# Editing a nanobody against a putative transcriptional regulator from Frankia

The target, a putative transcriptional regulator from Frankia: MSRKNAHHHGEAASESDADSAAGVQRVRERLRAIRQLRGLTQQQVADRCGLTRTAVTDLESGRRRDISLGQALIIASALDVDLGRLLDPEPLDIVLARVQ

The starting binder, a 116-residue nanobody (VHH): QVQLVESGGGLVQPRGSLRLSCAASGFTFSDRNYSWYRQAPGKEREMVSTIFSNIGLSNYSDSVKGRFTISRDNAKNTVYLHMNSLKPEDTAVYYCNAWTRFSDPWGQGTQVTVSS

The site was mostly helical. The target offered a hydrophobic patch at Leu73 and Ile74, the small residues Ser77 and Ala78, accessible backbone around Arg48 and Cys49, and charges at Arg38, Asp47, Arg48 and Asp80.

All structures and outcomes here were computed, and none was checked by experiment. Numbering runs sequentially along each chain, with no antibody scheme. Each round edited the working design, meaning the best binder so far, and edits were discarded unless noted as kept.

## Round 1: N33R

Once N33R was made, the binder was predicted to grip the target more loosely than the starting design. Asn33 in CDR1 had only grazed target Ser77, and the arginine variant could not be placed reliably. A long, charged side chain may not have fitted there.

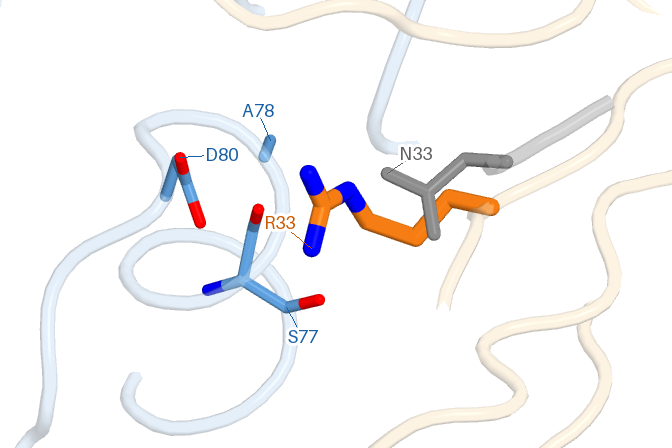
N33R near target Ser77, Ala78 and Asp80, with the old side chain gray, the new one orange and target residues blue. Throughout, dashed lines are the polar contacts of just the one model drawn; a bond that most other predictions lack is treated as absent in the text.

## Round 2: R101G

For the binder carrying R101G, association was computed to be disfavored. Arg101 in CDR3 had rested against target Arg38, despite their like charges, and against Asp80. It had also hydrogen-bonded to the backbone of target Val99 and, through its own backbone, to Asp80. No dependable pose emerged with glycine, which suggested that the arginine's contacts outweighed any repulsion.

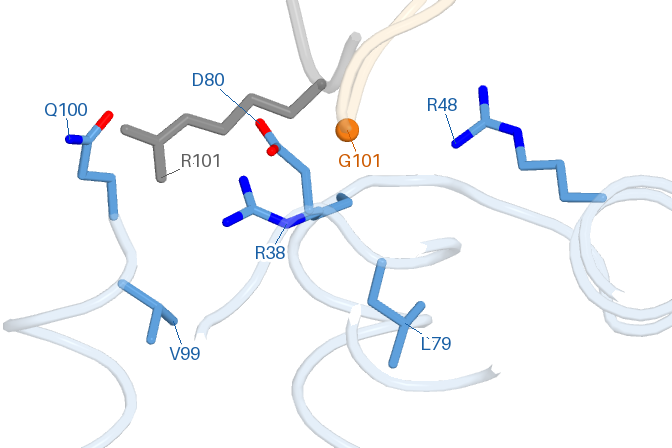
R101G near target Arg38, Asp80 and Val99.

## Round 3: N59Y/T100N/R101Y

With N59Y/T100N/R101Y, the modelled hold on the target loosened. Asn59 in CDR2 had hydrogen-bonded to the backbone of target Cys49, while binder Thr100 made only glancing contact. Replacing both Asn59 and Arg101 with bulky rings was a plausible cause, but the pose was uncertain and the edits could not be separated.

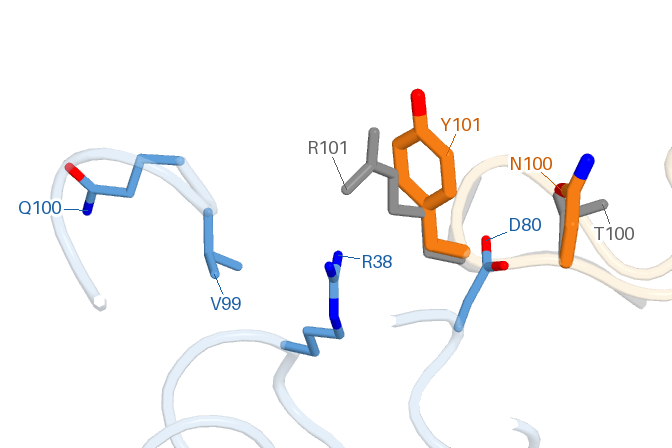
R101Y and T100N near target Arg38, Asp80 and Val99.

## Round 4: N54V/R101L

The predicted verdict on N54V/R101L was a loss. Asn54 in CDR2 had hydrogen-bonded to target Ser77. Both edits exchanged polar side chains for ones unable to hydrogen-bond, which may explain why no convincing complex emerged.

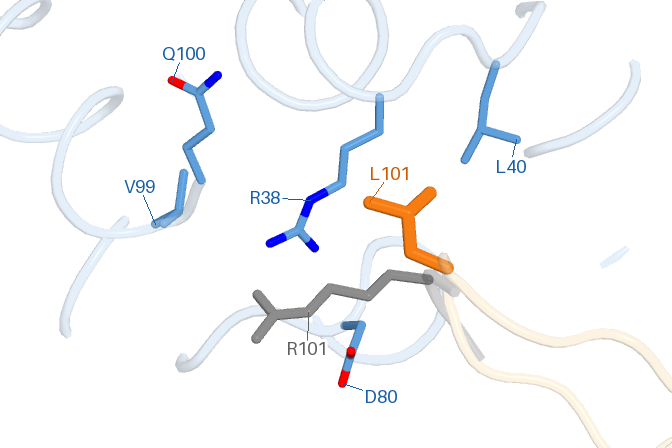
R101L near target Arg38, Leu40 and Asp80.

## Round 5: F52Y

When F52Y was applied, binding was expected to strengthen, and the edit was kept. Phe52 in CDR2 had lain against target Ile74 and Ser77. Tyrosine preserved that packing and added a hydrogen bond to the backbone of target Arg48, so its hydroxyl probably anchored a ring that already fitted. Binder Asn33 also gained a hydrogen bond to the backbone of target Ser77, although binder Met47 and Trp99 lost packing contacts.

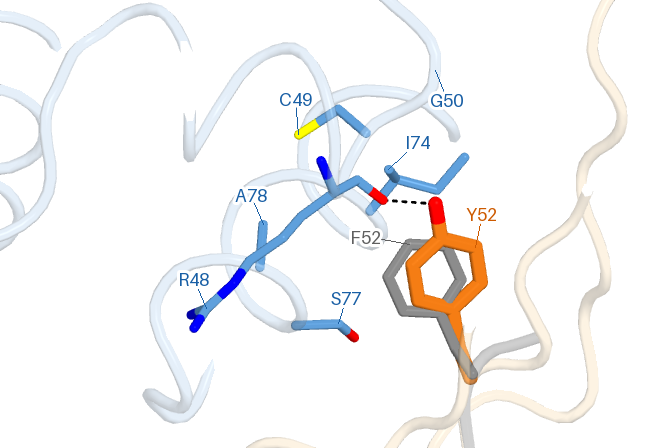
F52Y near target Arg48, Ile74 and Ser77.

## Round 6: N59D/D104Y

N59D/D104Y made for a much looser predicted binder than the working design. Asp104 in CDR3 had formed a salt bridge with target Arg48, which tyrosine cannot do. Aspartate at binder position 59 also lacks the amide that may have bonded to the target's Cys49 backbone. Either could have mattered, and there was no trustworthy pose to inspect.

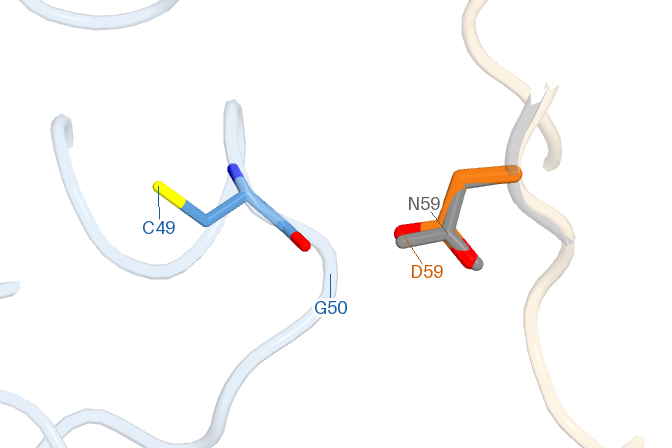
N59D laid onto the earlier design's pose, near target Cys49 and Gly50.

## Round 7: D104E

Once D104E was made, the predicted grip was looser than the working design's. Glutamate retained the salt bridge with target Arg48. Binder Trp99 gained packing against target Ser77 and Ala78, while binder Asn33 lost its bond to the Ser77 backbone. These mixed changes did not clearly explain the result.

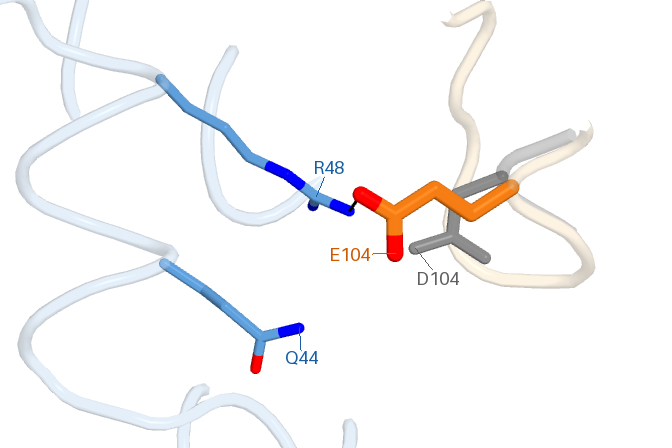
D104E near target Gln44 and Arg48.

## Round 8: Y52W/L57Y/R101I

For the binder carrying Y52W/L57Y/R101I, modelled association was strongly disfavored. Leu57 in CDR2 had merely brushed target Ile74, but the other edits removed the binder's Tyr52 hydroxyl and Arg101 side chain. Those seemed the likelier causes, though the variant's placement was unresolved.

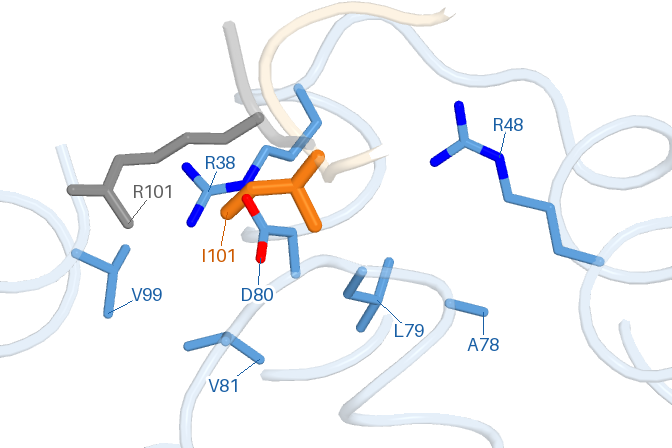
R101I laid onto the earlier design's pose, near target Arg38, Asp80 and Val99.

## Round 9: Y52D/L57T/W99Y

With Y52D/L57T/W99Y, the predicted hold loosened sharply. Trp99 in CDR3 had leaned on target Arg48, and binder Tyr52 had covered target Ile74. No reliable pose remained. All three side chains shrank, and a charge facing the hydrophobic patch may have added to the cost.

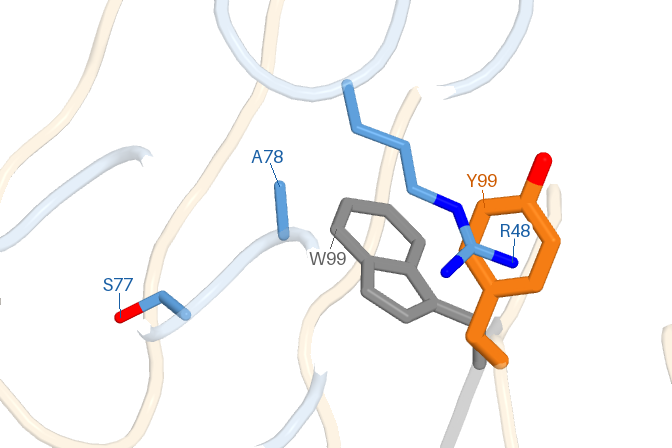
W99Y laid onto the earlier design's pose, near target Arg48, Ser77 and Ala78.

## Round 10: N54S/T100A

For N54S/T100A, the computed verdict was a loss. Binder Asn54 by now had no stable contact and Thr100 only skimmed target Asp80; their replacements lightly touched target Ser77 and Arg48, respectively. The cost may have been indirect: despite added packing elsewhere, binder Asn33 and Arg101 lost their hydrogen bonds to target Ser77 and Asp80.

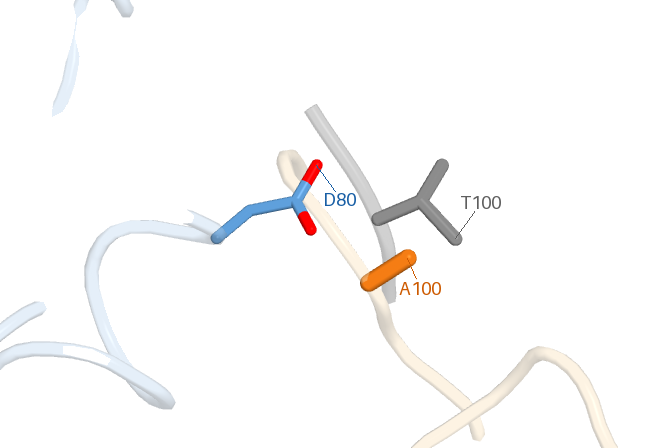
T100A near target Asp80.

## Round 11: R101L

When R101L was applied alone, binding was predicted to weaken greatly. Binder Arg101 had lain against target Arg38 and Asp80, and the leucine variant found no convincing pose. Together with the glycine result, this suggested that the charged patch suited a long, polar side chain and that hydrophobic bulk was no substitute.

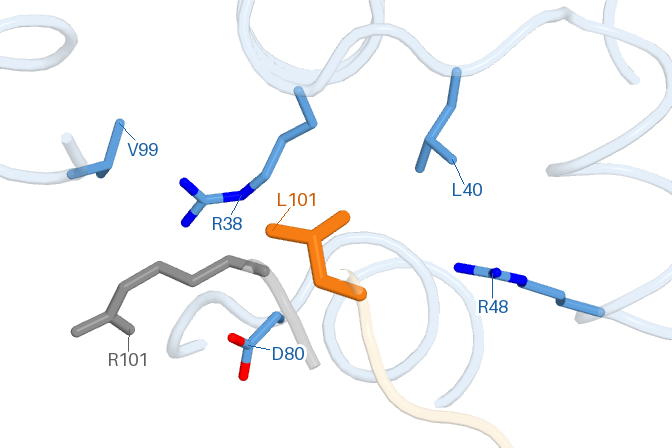
R101L near target Arg38, Asp80 and Val99.

## Round 12: T50V/D104E

T50V/D104E gave a tighter predicted binder, and both edits were kept. Val50 in CDR2 hardly touched target Arg48, like the threonine before it, and binder Glu104 maintained the salt bridge. Binder Tyr52 and Trp99 gained hydrogen bonds to the target backbone at Cys49 and Ala78, respectively, and framework Met47 regained contact with target Asp47.

Since D104E alone had hurt the same working design, valine made the difference, perhaps by letting its neighbors settle differently. Whether it would have helped without glutamate was not tested.

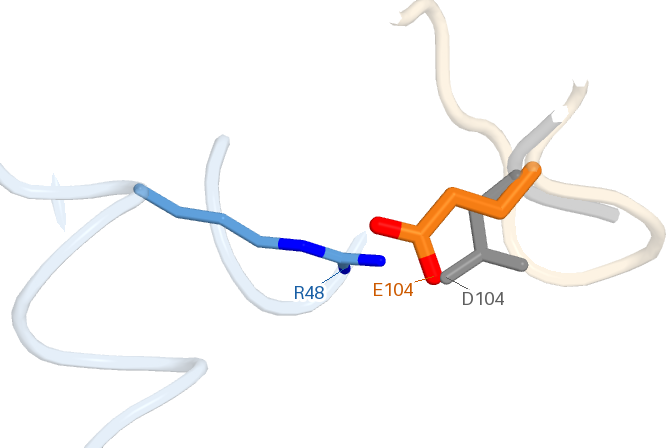
D104E near target Arg48.

## Round 13: N33L/Y52W/I55D

Once N33L/Y52W/I55D was made, the binder was expected to grip far more loosely. The edits removed the groups through which binder Asn33 and Tyr52 had bonded to the target backbone. They also put a charge where Ile55 in CDR2 had nestled against target Leu73 and Ile74. Any of these could account for the lack of a credible pose.

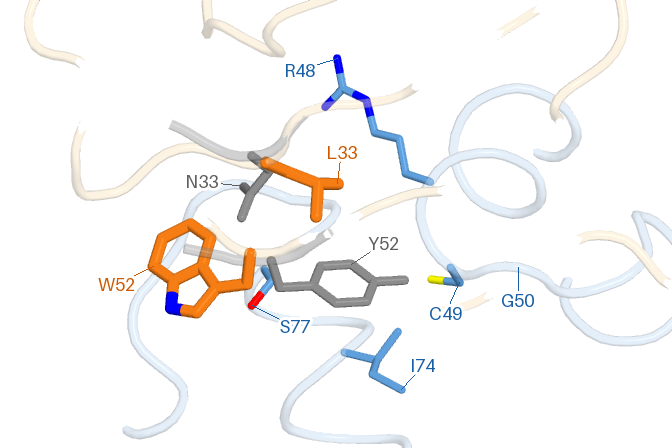
Y52W and N33L laid onto the earlier design's pose, near target Arg48, Cys49, Ile74 and Ser77.

## Round 14: R32F/L57M/T100N

For the binder carrying R32F/L57M/T100N, predicted association was favored, and all three edits were kept. Position 32 in CDR1 made no lasting contact before or after. Binder Met57 packed against target Ile74 as leucine had, and binder Asn100 stayed at the fringe of target Asp80. Binder Arg101 stopped pressing on target Arg38, but the contacts offered no clear explanation, and no single edit could be credited.

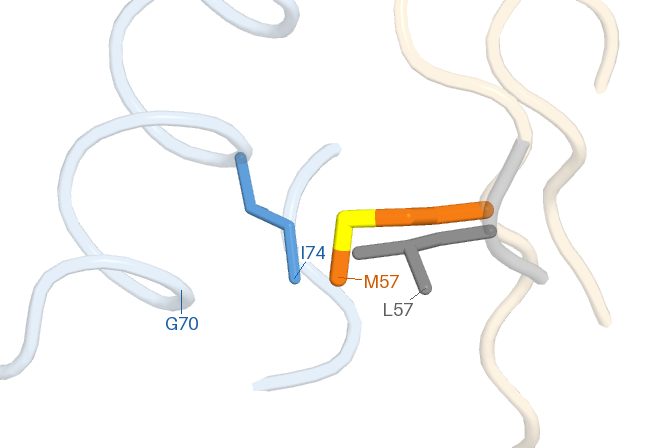
L57M near target Gly70 and Ile74.

## Round 15: N33S/E104Y

With N33S/E104Y, the computed hold loosened. The binder's shorter Ser33 no longer reached the target's Ser77 backbone, and Tyr104 traded the salt bridge with target Arg48 for a faint touch. Binder Trp99 also lost its bond to target Ala78. New contacts, including a hydrogen bond from framework Tyr37 to target Asp47, apparently did not compensate.

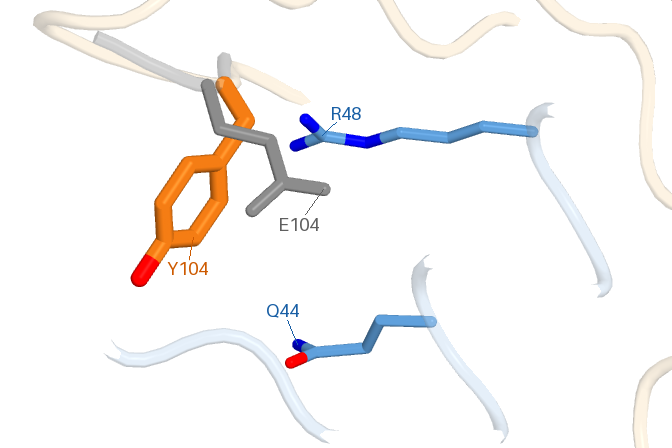
E104Y near target Gln44 and Arg48.

## Round 16: Y52I

The predicted verdict on Y52I was a large loss. Isoleucine kept only the packing against target Ser77, giving up Ile74 and the backbone bonds at Arg48 and Cys49. Binder Asn33 and Trp99 lost their bonds to the target backbone too, suggesting that the tyrosine had helped position the surrounding interface.

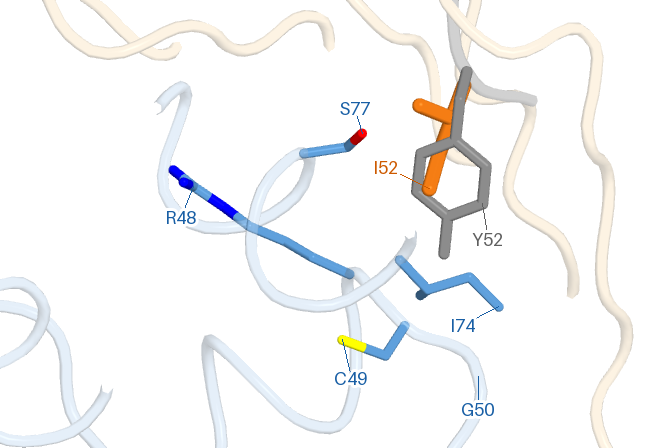
Y52I near target Arg48, Cys49, Ile74 and Ser77.

## Round 17: I55Y/W99Q/N100H

When I55Y/W99Q/N100H was applied, binding was expected to weaken severely. Binder Trp99 had packed against target Arg48 and Ala78 and bonded to the backbone of Ser77 and Ala78. Glutamine lacks that broad ring, and tyrosine at binder position 55 may have crowded target Leu73 and Ile74. With the pose uncertain, both explanations remained tentative.

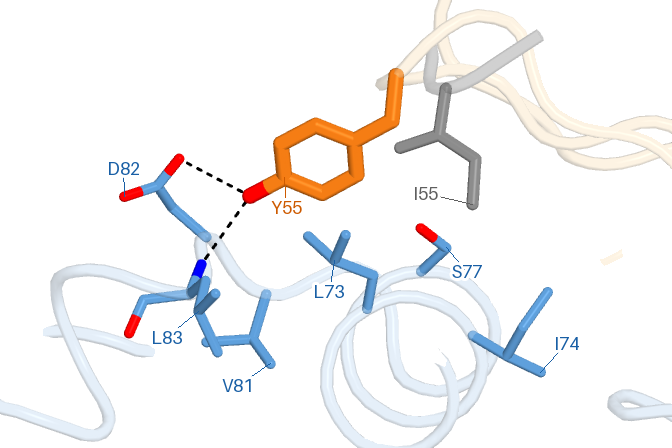
I55Y near target Leu73, Ile74 and Ser77.

## Round 18: Y52F/W99R/R101I

Y52F/W99R/R101I produced a far looser predicted binder. Binder Phe52 and Ile101 still packed against the target, but the hydrogen bonds at all the edited positions disappeared. Binder Arg99 brought a positive charge beside target Arg48, whose salt bridge with binder Glu104 was lost. Repulsion plausibly contributed, though it was not isolated.

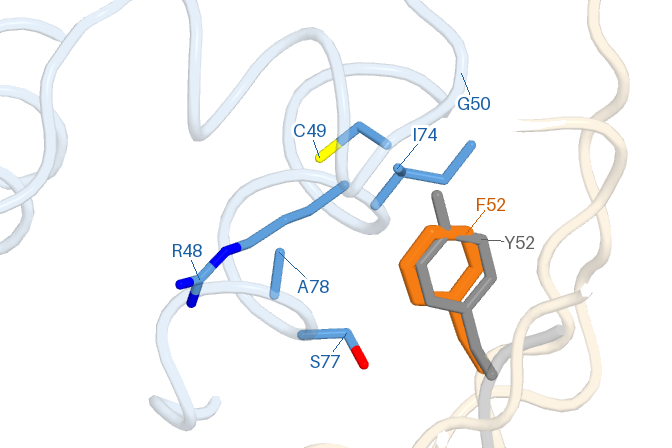
Y52F near target Cys49, Ile74 and Ser77.

## The final design and what the target wants

The best design came from round 14 and carried R32F/T50V/F52Y/L57M/T100N/D104E. It was predicted to bind far better than the start, with a confidently modelled interface.

Final sequence: QVQLVESGGGLVQPRGSLRLSCAASGFTFSDFNYSWYRQAPGKEREMVSVIYSNIGMSNYSDSVKGRFTISRDNAKNTVYLHMNSLKPEDTAVYYCNAWNRFSEPWGQGTQVTVSS

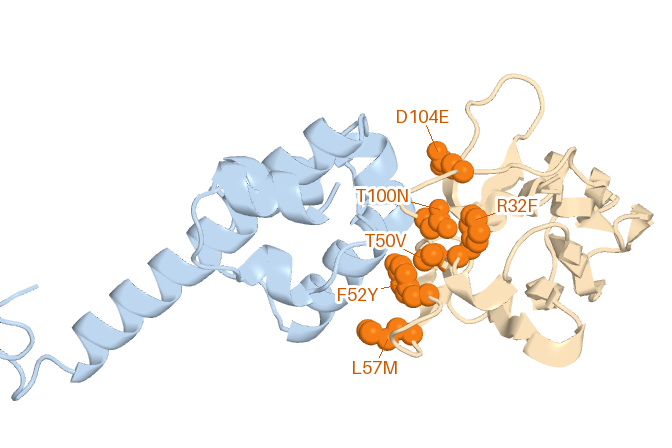
The whole final complex, with the target pale blue, the binder pale orange and side chains that differ from the start as orange spheres.

The predictions favored aromatic residues that combined packing with hydrogen bonds to the target backbone. Binder Tyr52 was the clearest case, beating both phenylalanine and isoleucine in single edits. Binder Trp99 played a similar role at target Arg48, Ser77 and Ala78, although it was only ever changed alongside other positions.

Around that core, the favored binder had hydrophobic Ile55 and Met57 on the target's Leu73/Ile74 patch, and the amides of Asn33 and Asn59 facing target backbone. It kept Arg101 beside target Asp80 and an acid at position 104 opposite target Arg48, with glutamate coming out ahead only alongside binder Val50. Framework Tyr37 and Met47 added packing at target Asp47.

The predictions argued most directly against removing the binder's Tyr52 ring or replacing Arg101 with glycine or leucine, even though that arginine sat near a like charge. On the weaker evidence of combined edits, they also disfavored acids facing the hydrophobic patch, a positive charge beside target Arg48, and giving up the salt bridge to it.